Mutating a nanobody against a HicB family protein from Stenomitos frigidus

Target sequence: MDLTIELEQEEDGRWLAEVVDLPGVLVYGQSREDAVVRVKALALRVLADRLEQGESVAEFDHVAFLAA

Starting nanobody (VHH): QVQLVESGGGVVQPGRSLRLSCAASGSISILLGVGWYRQAPGKQRELVASIDILLNRINYADSVKGRFTISRDNSKNTMYLQMNSLKPEDTAVYYCYAEANQKDSGGDYSYYEYWGQGTQVTVSS

Co-folded model of the target and the binder:
């Protein structure tokens, strides 16, 4: 399963990172790199929660994060 | 609904200490970060201290490093800011904040920021 990260710098200087394949999975960071690390951590927590709840996720032999 | 309430502000002389508290009510699905901002009259709101919960990292503004300490007590849903060696320049309204990813009944998440109403800290002779 490939997860695409989109990044945008806000007017206040914060970086917004979103995993567009997972609705609502987004965070802010103080830098581009910080936002990327934070959104990856959040995405993995969301995927773990879905598996623990018995929800169907895309079959995955791997999980990869792709920059947009 | 998540609500944040600050307490512990007041008027103190330079060099003294104060401890601010921020109590949270309501349920949070995934807590992402917590922290303190402050705003002096005529100035923009600025970050004072924060805890990145996802990555377990603490950050301080340069102006307060070595004097202020942020901490949490998970068992009480409470965050603290210990403010030592207070200076007149620390005079401001202090706001706690939290950021969270909240799961709805349909299993989707949304990003939220929560702010307290503020507590006044005044440092003067």
């Amino acid at each position: 399963m490939d997860l695409t990260i989109e990044l945008e710098q806000e007017e206040d200087g914060r970086w917004l990172a979103e995993v567009v394949d997972l609705p609502g999975v987004l965070v802010y960071g103080q830098s581009r790199e910080d936002a990327v690390v934070r959104v990856k951590a959040l995405a993995l927590r969301v995927l773990a929660d879905r598996l623990e709840q018995g929800e169907s996720v895309a079959e995955f032999d791997h999980v990869a994060f792709l920059a947009a | 609904q998540v609500q944040l309430v600050e307490s512990g502000g007041g008027v103190v002389q330079p060099g003294r200490s104060l401890r601010l508290s921020c109590a949270a009510s309501g349920s949070i699905s995934i807590l992402l970060g917590v922290g303190w901002y402050r705003q002096a009259p005529g100035k923009q709101r600025e970050l004072v201290a924060s805890i990145d919960i996802l990555l377990n990292r603490i950050n301080y503004a340069d102006s307060v490093k070595g004097r202020f300490t942020i901490s949490r007590d998970n068992s009480k849903n409470t965050m603290y800011l210990q403010m030592n060696s207070l200076k007149p320049e620390d005079t401001a309204v202090y706001y706690c904040y939290a950021e969270a990813n909240q799961k709805d009944s349909g299993g989707d998440y949304s990003y939220y920021e929560y702010w307290g109403q503020g507590t006044q800290v005044t440092v003067s002779s």

The site lay on the target's helical residues from Asp34 to Gln53, with strand residues Leu26 and Val27 and loop residues Pro23, Gly24 and Glu55 alongside. All three of the binder's CDR loops reached it. Numbering is sequential along each chain rather than by an antibody scheme, and every mutation is in the binder. Structures and outcomes alike were computed, not measured, so changes in binding reflect how each predicted interface was rated.

Round 1. Ile53Asp changed a CDR2 residue that had no steady contact with the target. The variant scored level with the starting design, which remained the running best. Asp53 made a backbone hydrogen bond with target Arg45, but no salt bridge formed to make use of its charge.

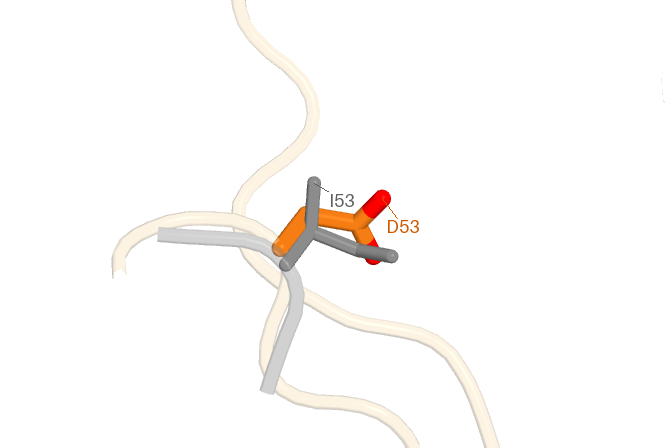
Ile53Asp, with no target residue near enough to draw; close-ups show old side chains in gray, new ones in orange and target residues in blue. Only one of the repeated predictions is pictured each time, with dashes for its possible hydrogen bonds; the discussion ignores those that don't recur across predictions.

Round 2. Leu54Phe enlarged a CDR2 side chain lying against target Arg38 and Leu42. The score was about the same, and the mutation was not kept. The ring also reached target Ala41, but binder Leu32 lost contact with target Leu42, so gain and loss may have cancelled.

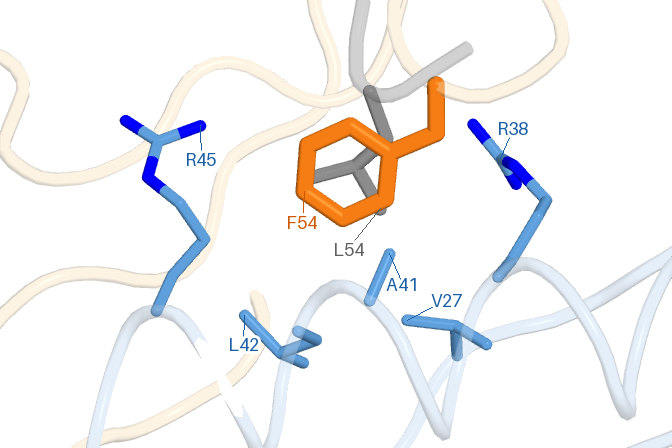
Leu54Phe with target Val27, Arg38, Ala41, Leu42 and Arg45.

Round 3. Leu32Ile/Asn101Ile altered CDR1 and CDR3. Leu32 had touched target Val27 and Leu42 and made a backbone hydrogen bond with Arg38; Asn101 had touched target Leu42 and hydrogen-bonded to the Gly24 backbone. The pair scored above the start and became the running best. Both hydrogen bonds went while the packing stayed, and binder Ile53 and Leu54 gained backbone bonds with target Arg45. Greasier surroundings probably suited target Leu42, though neither mutation was tested alone.

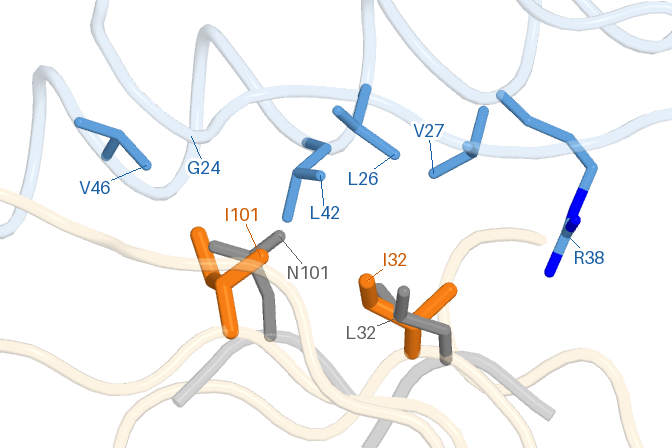
Leu32Ile/Asn101Ile with target Gly24, Leu26, Val27, Arg38, Leu42 and Val46.

Round 4. Leu55Arg/Glu99Gln replaced a leucine resting on target Val37 and Arg38, and a glutamate salt-bridged to that same arginine. It scored below the running best and was dropped. Arg55 paired with target Asp34, but Gln99 only grazed Arg38. Adding a positive charge and removing a negative one near a target arginine may have outweighed the new pairing.

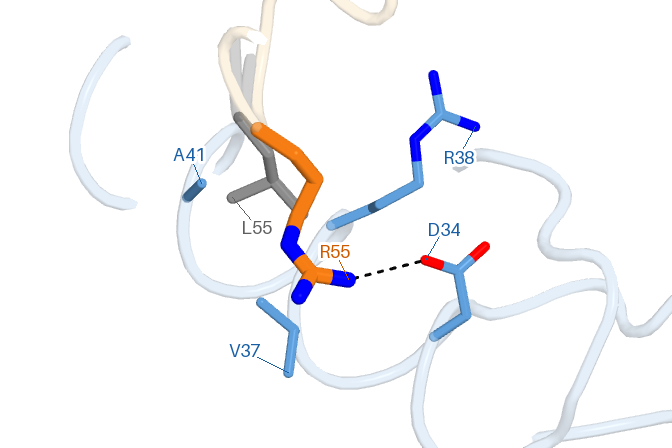
Leu55Arg with target Asp34, Val37, Arg38 and Ala41.

Round 5. Tyr111Phe removed the hydroxyl from a CDR3 ring lying on target Leu26 and Tyr28. The score hardly moved, and the running best stood. Phe111 held on to Leu26 alone, suggesting that the hydroxyl and the Tyr28 contact added little.

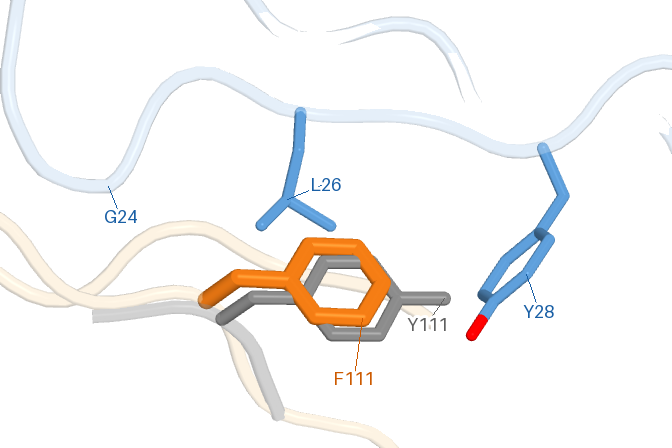
Tyr111Phe with target Gly24, Leu26 and Tyr28.

Round 6. Asp52Glu/Lys103Arg lengthened two charged residues, salt-bridged to target Arg38 and Asp49 respectively. This variant scored on a par with the running best and was set aside. Glu52 kept its bridge but came near the like charge of target Asp34, while Arg103 shifted to target Gln53 and Glu55. The binder's backbone bonds with target Arg45 were lost, so the changes may have offset each other.

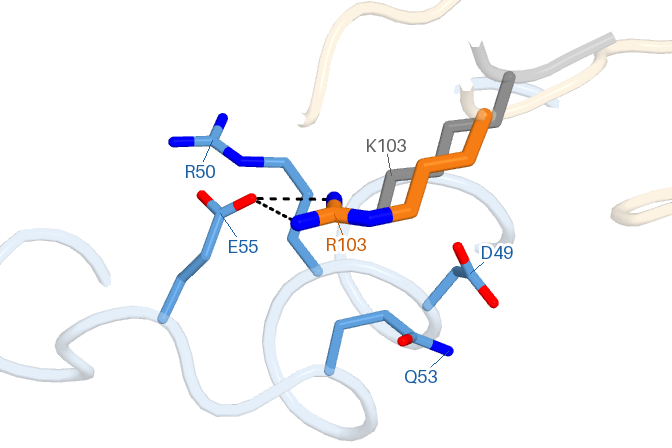
Lys103Arg with target Asp49, Arg50, Gln53 and Glu55.

Round 7. Tyr111Arg put a flexible, charged side chain in place of the ring on target Leu26 and Tyr28. It scored above the running best and was carried forward. Arg111 still lay against Leu26 and also hydrogen-bonded to its backbone. Arginine can pack with its stem while its tip donates hydrogen bonds, which plausibly suited this strand.

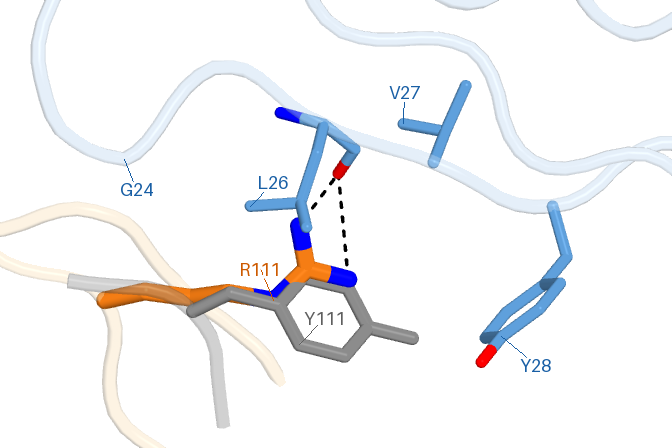
Tyr111Arg with target Gly24, Leu26, Val27 and Tyr28.

Round 8. Ile30Tyr/Arg111Gly changed a CDR1 residue seated on target Arg45, Val46 and Asp49, and removed the arginine bonded to target Leu26. The result scored below the running best and was discarded. Both new residues merely brushed the target, and the binder shifted, bringing its Tyr37 and Leu47 against target Gln30. Losing two footholds at once probably unsettled it.

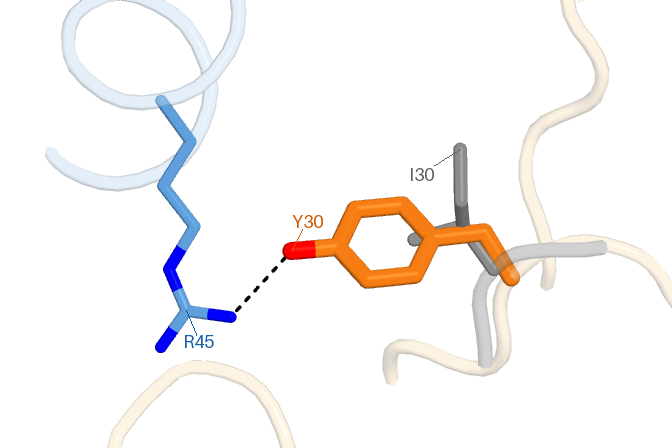
Ile30Tyr with target Arg45, the old binder laid onto the new pose.

Round 9. Lys103Tyr/Arg111Tyr placed rings where the lysine had by then paired with target Glu55 and the arginine had bonded to the target's Leu26 backbone. The score fell below the running best, and neither was kept. Tyr103 found no steady partner, and Tyr111 touched Leu26 without the hydrogen bond. Either polar loss could have contributed.

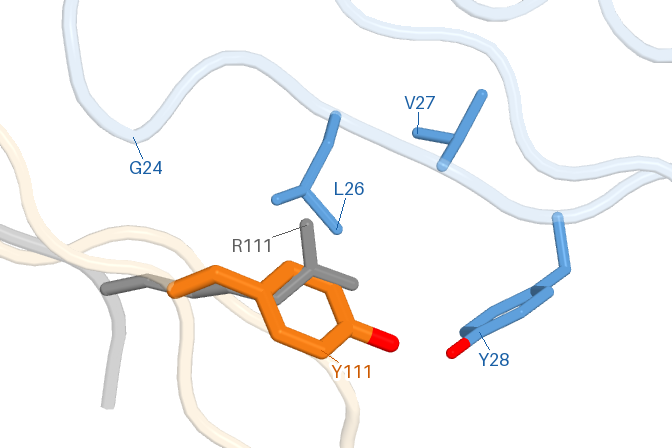
Arg111Tyr with target Gly24, Leu26, Val27 and Tyr28.

Round 10. Ser29Thr/Asp108Glu made conservative changes at the margins: Ser29 had grazed target Asp49, and Asp108 had no steady contact. Together they scored above the running best and replaced it. Neither new residue engaged the target further. Binder Arg111 picked up target Gly24, but other contacts vanished, including binder Lys103's bridge to target Glu55. The contacts did not explain the gain.

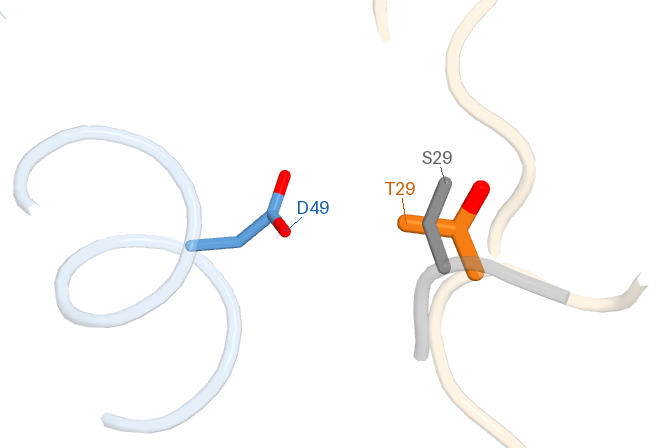
Ser29Thr with target Asp49.

Round 11. Ile32Phe/Leu55Phe introduced rings where Ile32 had touched target Leu42 and Leu55 had covered target Val37 and Arg38. The variant scored below the running best and went no further. Phe32 added target Val27 and Phe55 added target Ala41, but binder Leu54 came off target Arg38. The extra bulk may have disturbed a close fit.

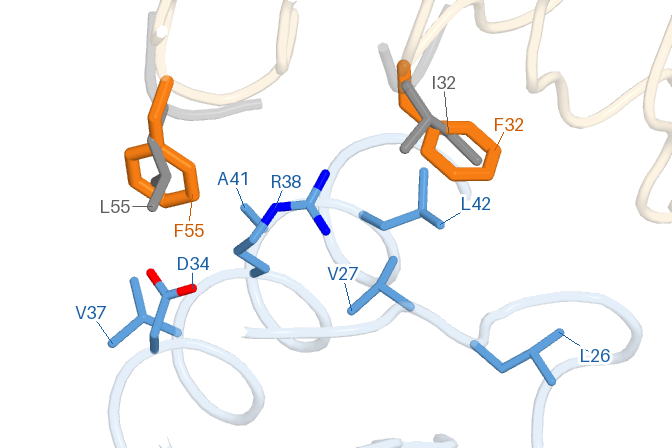
Ile32Phe/Leu55Phe with target Leu26, Val27, Asp34, Val37, Arg38, Ala41 and Leu42.

Round 12. Asp52Tyr/Leu55Phe combined the same change over target Val37 and Arg38 with replacement of the aspartate salt-bridged to Arg38. It scored far below the running best and was rejected. Tyr52 lay against the arginine but could not balance its charge. The steeper fall than in round 11, which shared Phe55, hinted that the bridge mattered, without isolating it.

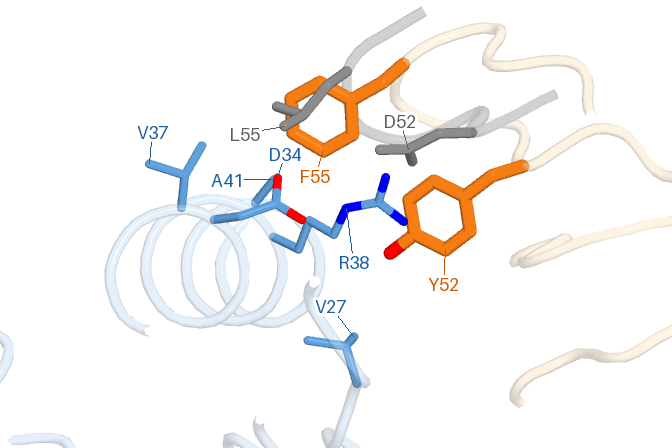
Asp52Tyr/Leu55Phe with target Val27, Asp34, Val37, Arg38 and Ala41.

Round 13. Ile53Asp was tried again, now that Ile53 made a backbone hydrogen bond with target Arg45. The two designs scored alike, and isoleucine stayed. Asp53 made the same bond, as might be expected of a contact that does not use the side chain.

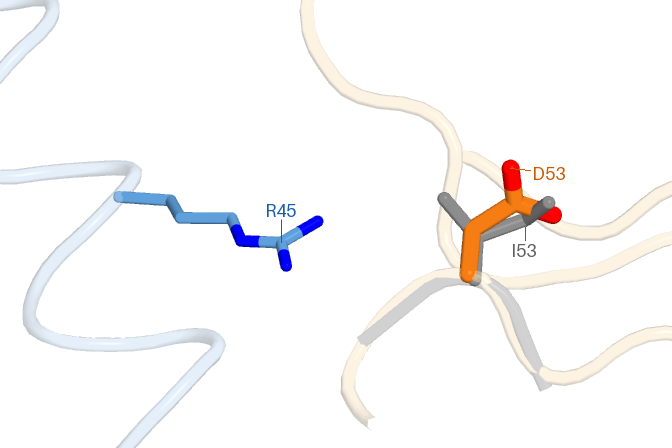
Ile53Asp with target Arg45.

Round 14. Arg111Tyr, on its own, restored the original ring where arginine lay on target Gly24 and Leu26. The reversion scored below the running best, so arginine was retained. Tyr111 touched the same residues, leaving the contacts uninformative. Still, the result agreed with round 7, perhaps because arginine could better reach the target's backbone.

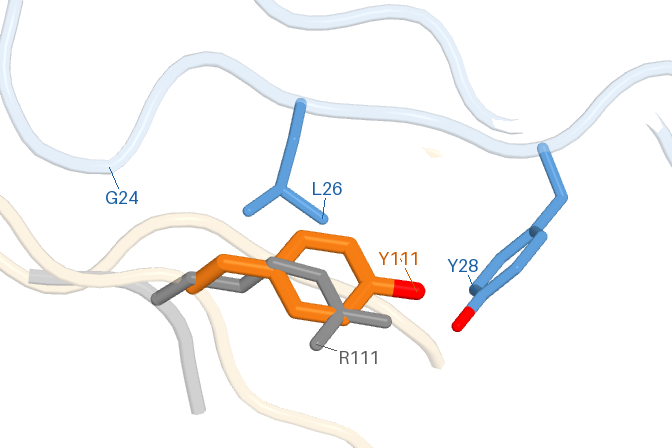
Arg111Tyr with target Gly24, Leu26 and Tyr28.

Round 15. Ile32Leu/Leu54Phe changed two residues that shared target Leu42; Leu54 also touched target Arg38 and Arg45 and made a backbone bond with the latter. This pair scored far below the running best and was abandoned. The binder could not be placed reliably, so there were no contacts to interpret. Leu32 and Phe54 had coexisted without cost in round 2, suggesting that their effect depended on the surrounding sequence.

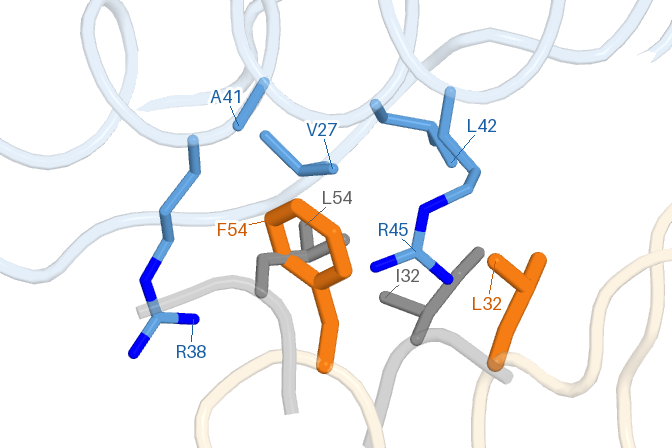
Ile32Leu/Leu54Phe with target Val27, Arg38, Ala41, Leu42 and Arg45.

Round 16. Tyr109Gly/Arg111Val shortened two CDR3 side chains. Tyr109 had spanned target Val46, Asp49 and Arg50, hydrogen-bonding to Asp49, while Arg111 had covered target Gly24 and Leu26. The score dropped far below the running best, which was unchanged. Gly109 only skimmed target Pro23 and Gly24, and Val111 scarcely reached Gly24 and Leu26. CDR3 had probably lost its hold on both helix and strand.

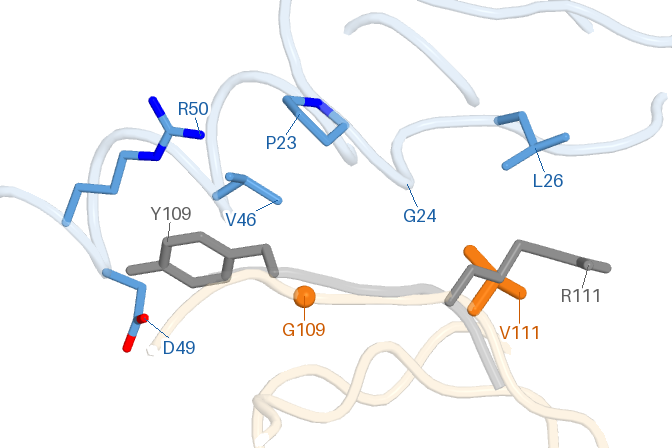
Tyr109Gly/Arg111Val with target Pro23, Gly24, Leu26, Val46, Asp49 and Arg50.

Round 17. Glu99Arg reversed the charge of a residue that by then only brushed target Leu26. It scored far below the running best, and glutamate stayed. Arg99 made no steady contact, so direct contacts offered little explanation. Glu99 had paired with target Arg38 in earlier models, however, and an arginine here may have been repelled by it, consistent with round 4.

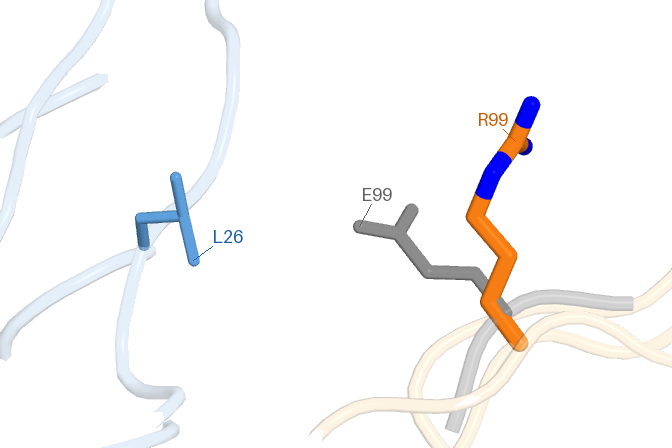
Glu99Arg with target Leu26.

Round 18. Leu31Trp/Lys103Arg changed two lightly engaged residues, Leu31 grazing target Arg45 and Lys103 grazing target Asp49 and Gln53. The variant scored above the running best and took its place. Trp31 remained marginal, while Arg103 settled against target Gln53 and salt-bridged to Glu55. That pairing plausibly helped, but it had brought no net gain beside Glu52 in round 6, and Trp31 may have contributed.

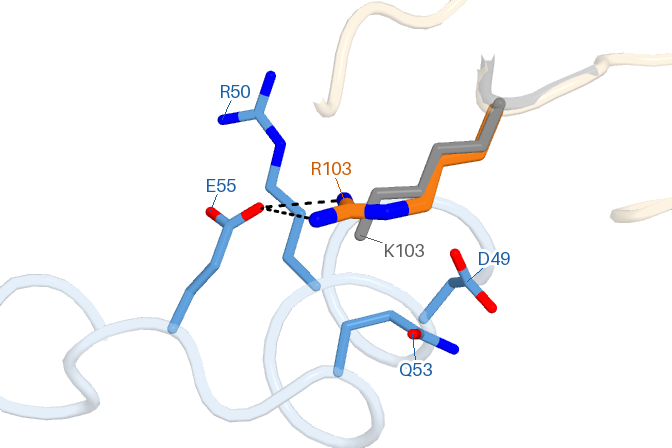
Lys103Arg with target Asp49, Arg50, Gln53 and Glu55.

The round 18 design was the best overall and scored far above the start, with a confidently predicted interface. It carried Ser29Thr/Leu31Trp/Leu32Ile/Asn101Ile/Lys103Arg/Asp108Glu/Tyr111Arg.

Final sequence: QVQLVESGGGVVQPGRSLRLSCAASGSITIWIGVGWYRQAPGKQRELVASIDILLNRINYADSVKGRFTISRDNSKNTMYLQMNSLKPEDTAVYYCYAEAIQRDSGGEYSRYEYWGQGTQVTVSS

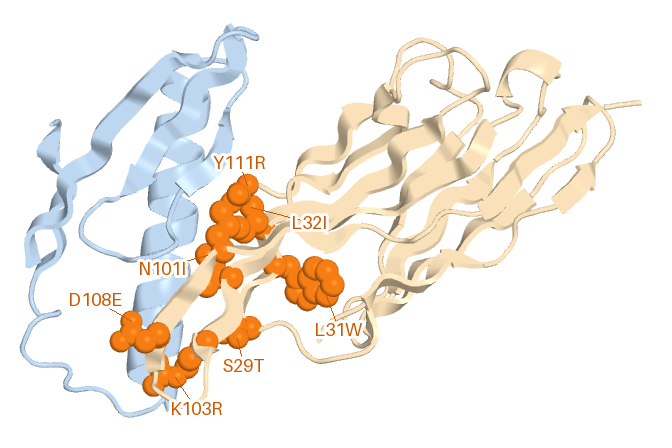
The final complex, with the target pale blue, the binder pale orange and side chains that differ from the start as orange spheres.

For this target, the predictions favored an aliphatic core with charged partners around it. Binder Ile32, Leu54 and Ile101 gathered on target Leu42, Leu55 covered target Val37, and Ile30 rested on target Arg45 and Val46. Target Arg38 appeared to want acidic neighbors at binder positions 52 and 99, and target Asp34 paired with binder Arg57. In CDR3, the clearest preference was arginine over tyrosine at 111, against target Gly24 and Leu26. The best design also kept Tyr109 across target Val46, Asp49 and Arg50, and used Arg103 to reach target Glu55. Binder position 53 worked through its backbone and accepted either isoleucine or aspartate.

The predictions argued most directly against a positive charge at binder position 99. On evidence from paired mutations, they also disfavored losing the acid at 52, shortening 109 and 111, and crowding the core with aromatic rings, even where those rings touched more of the target.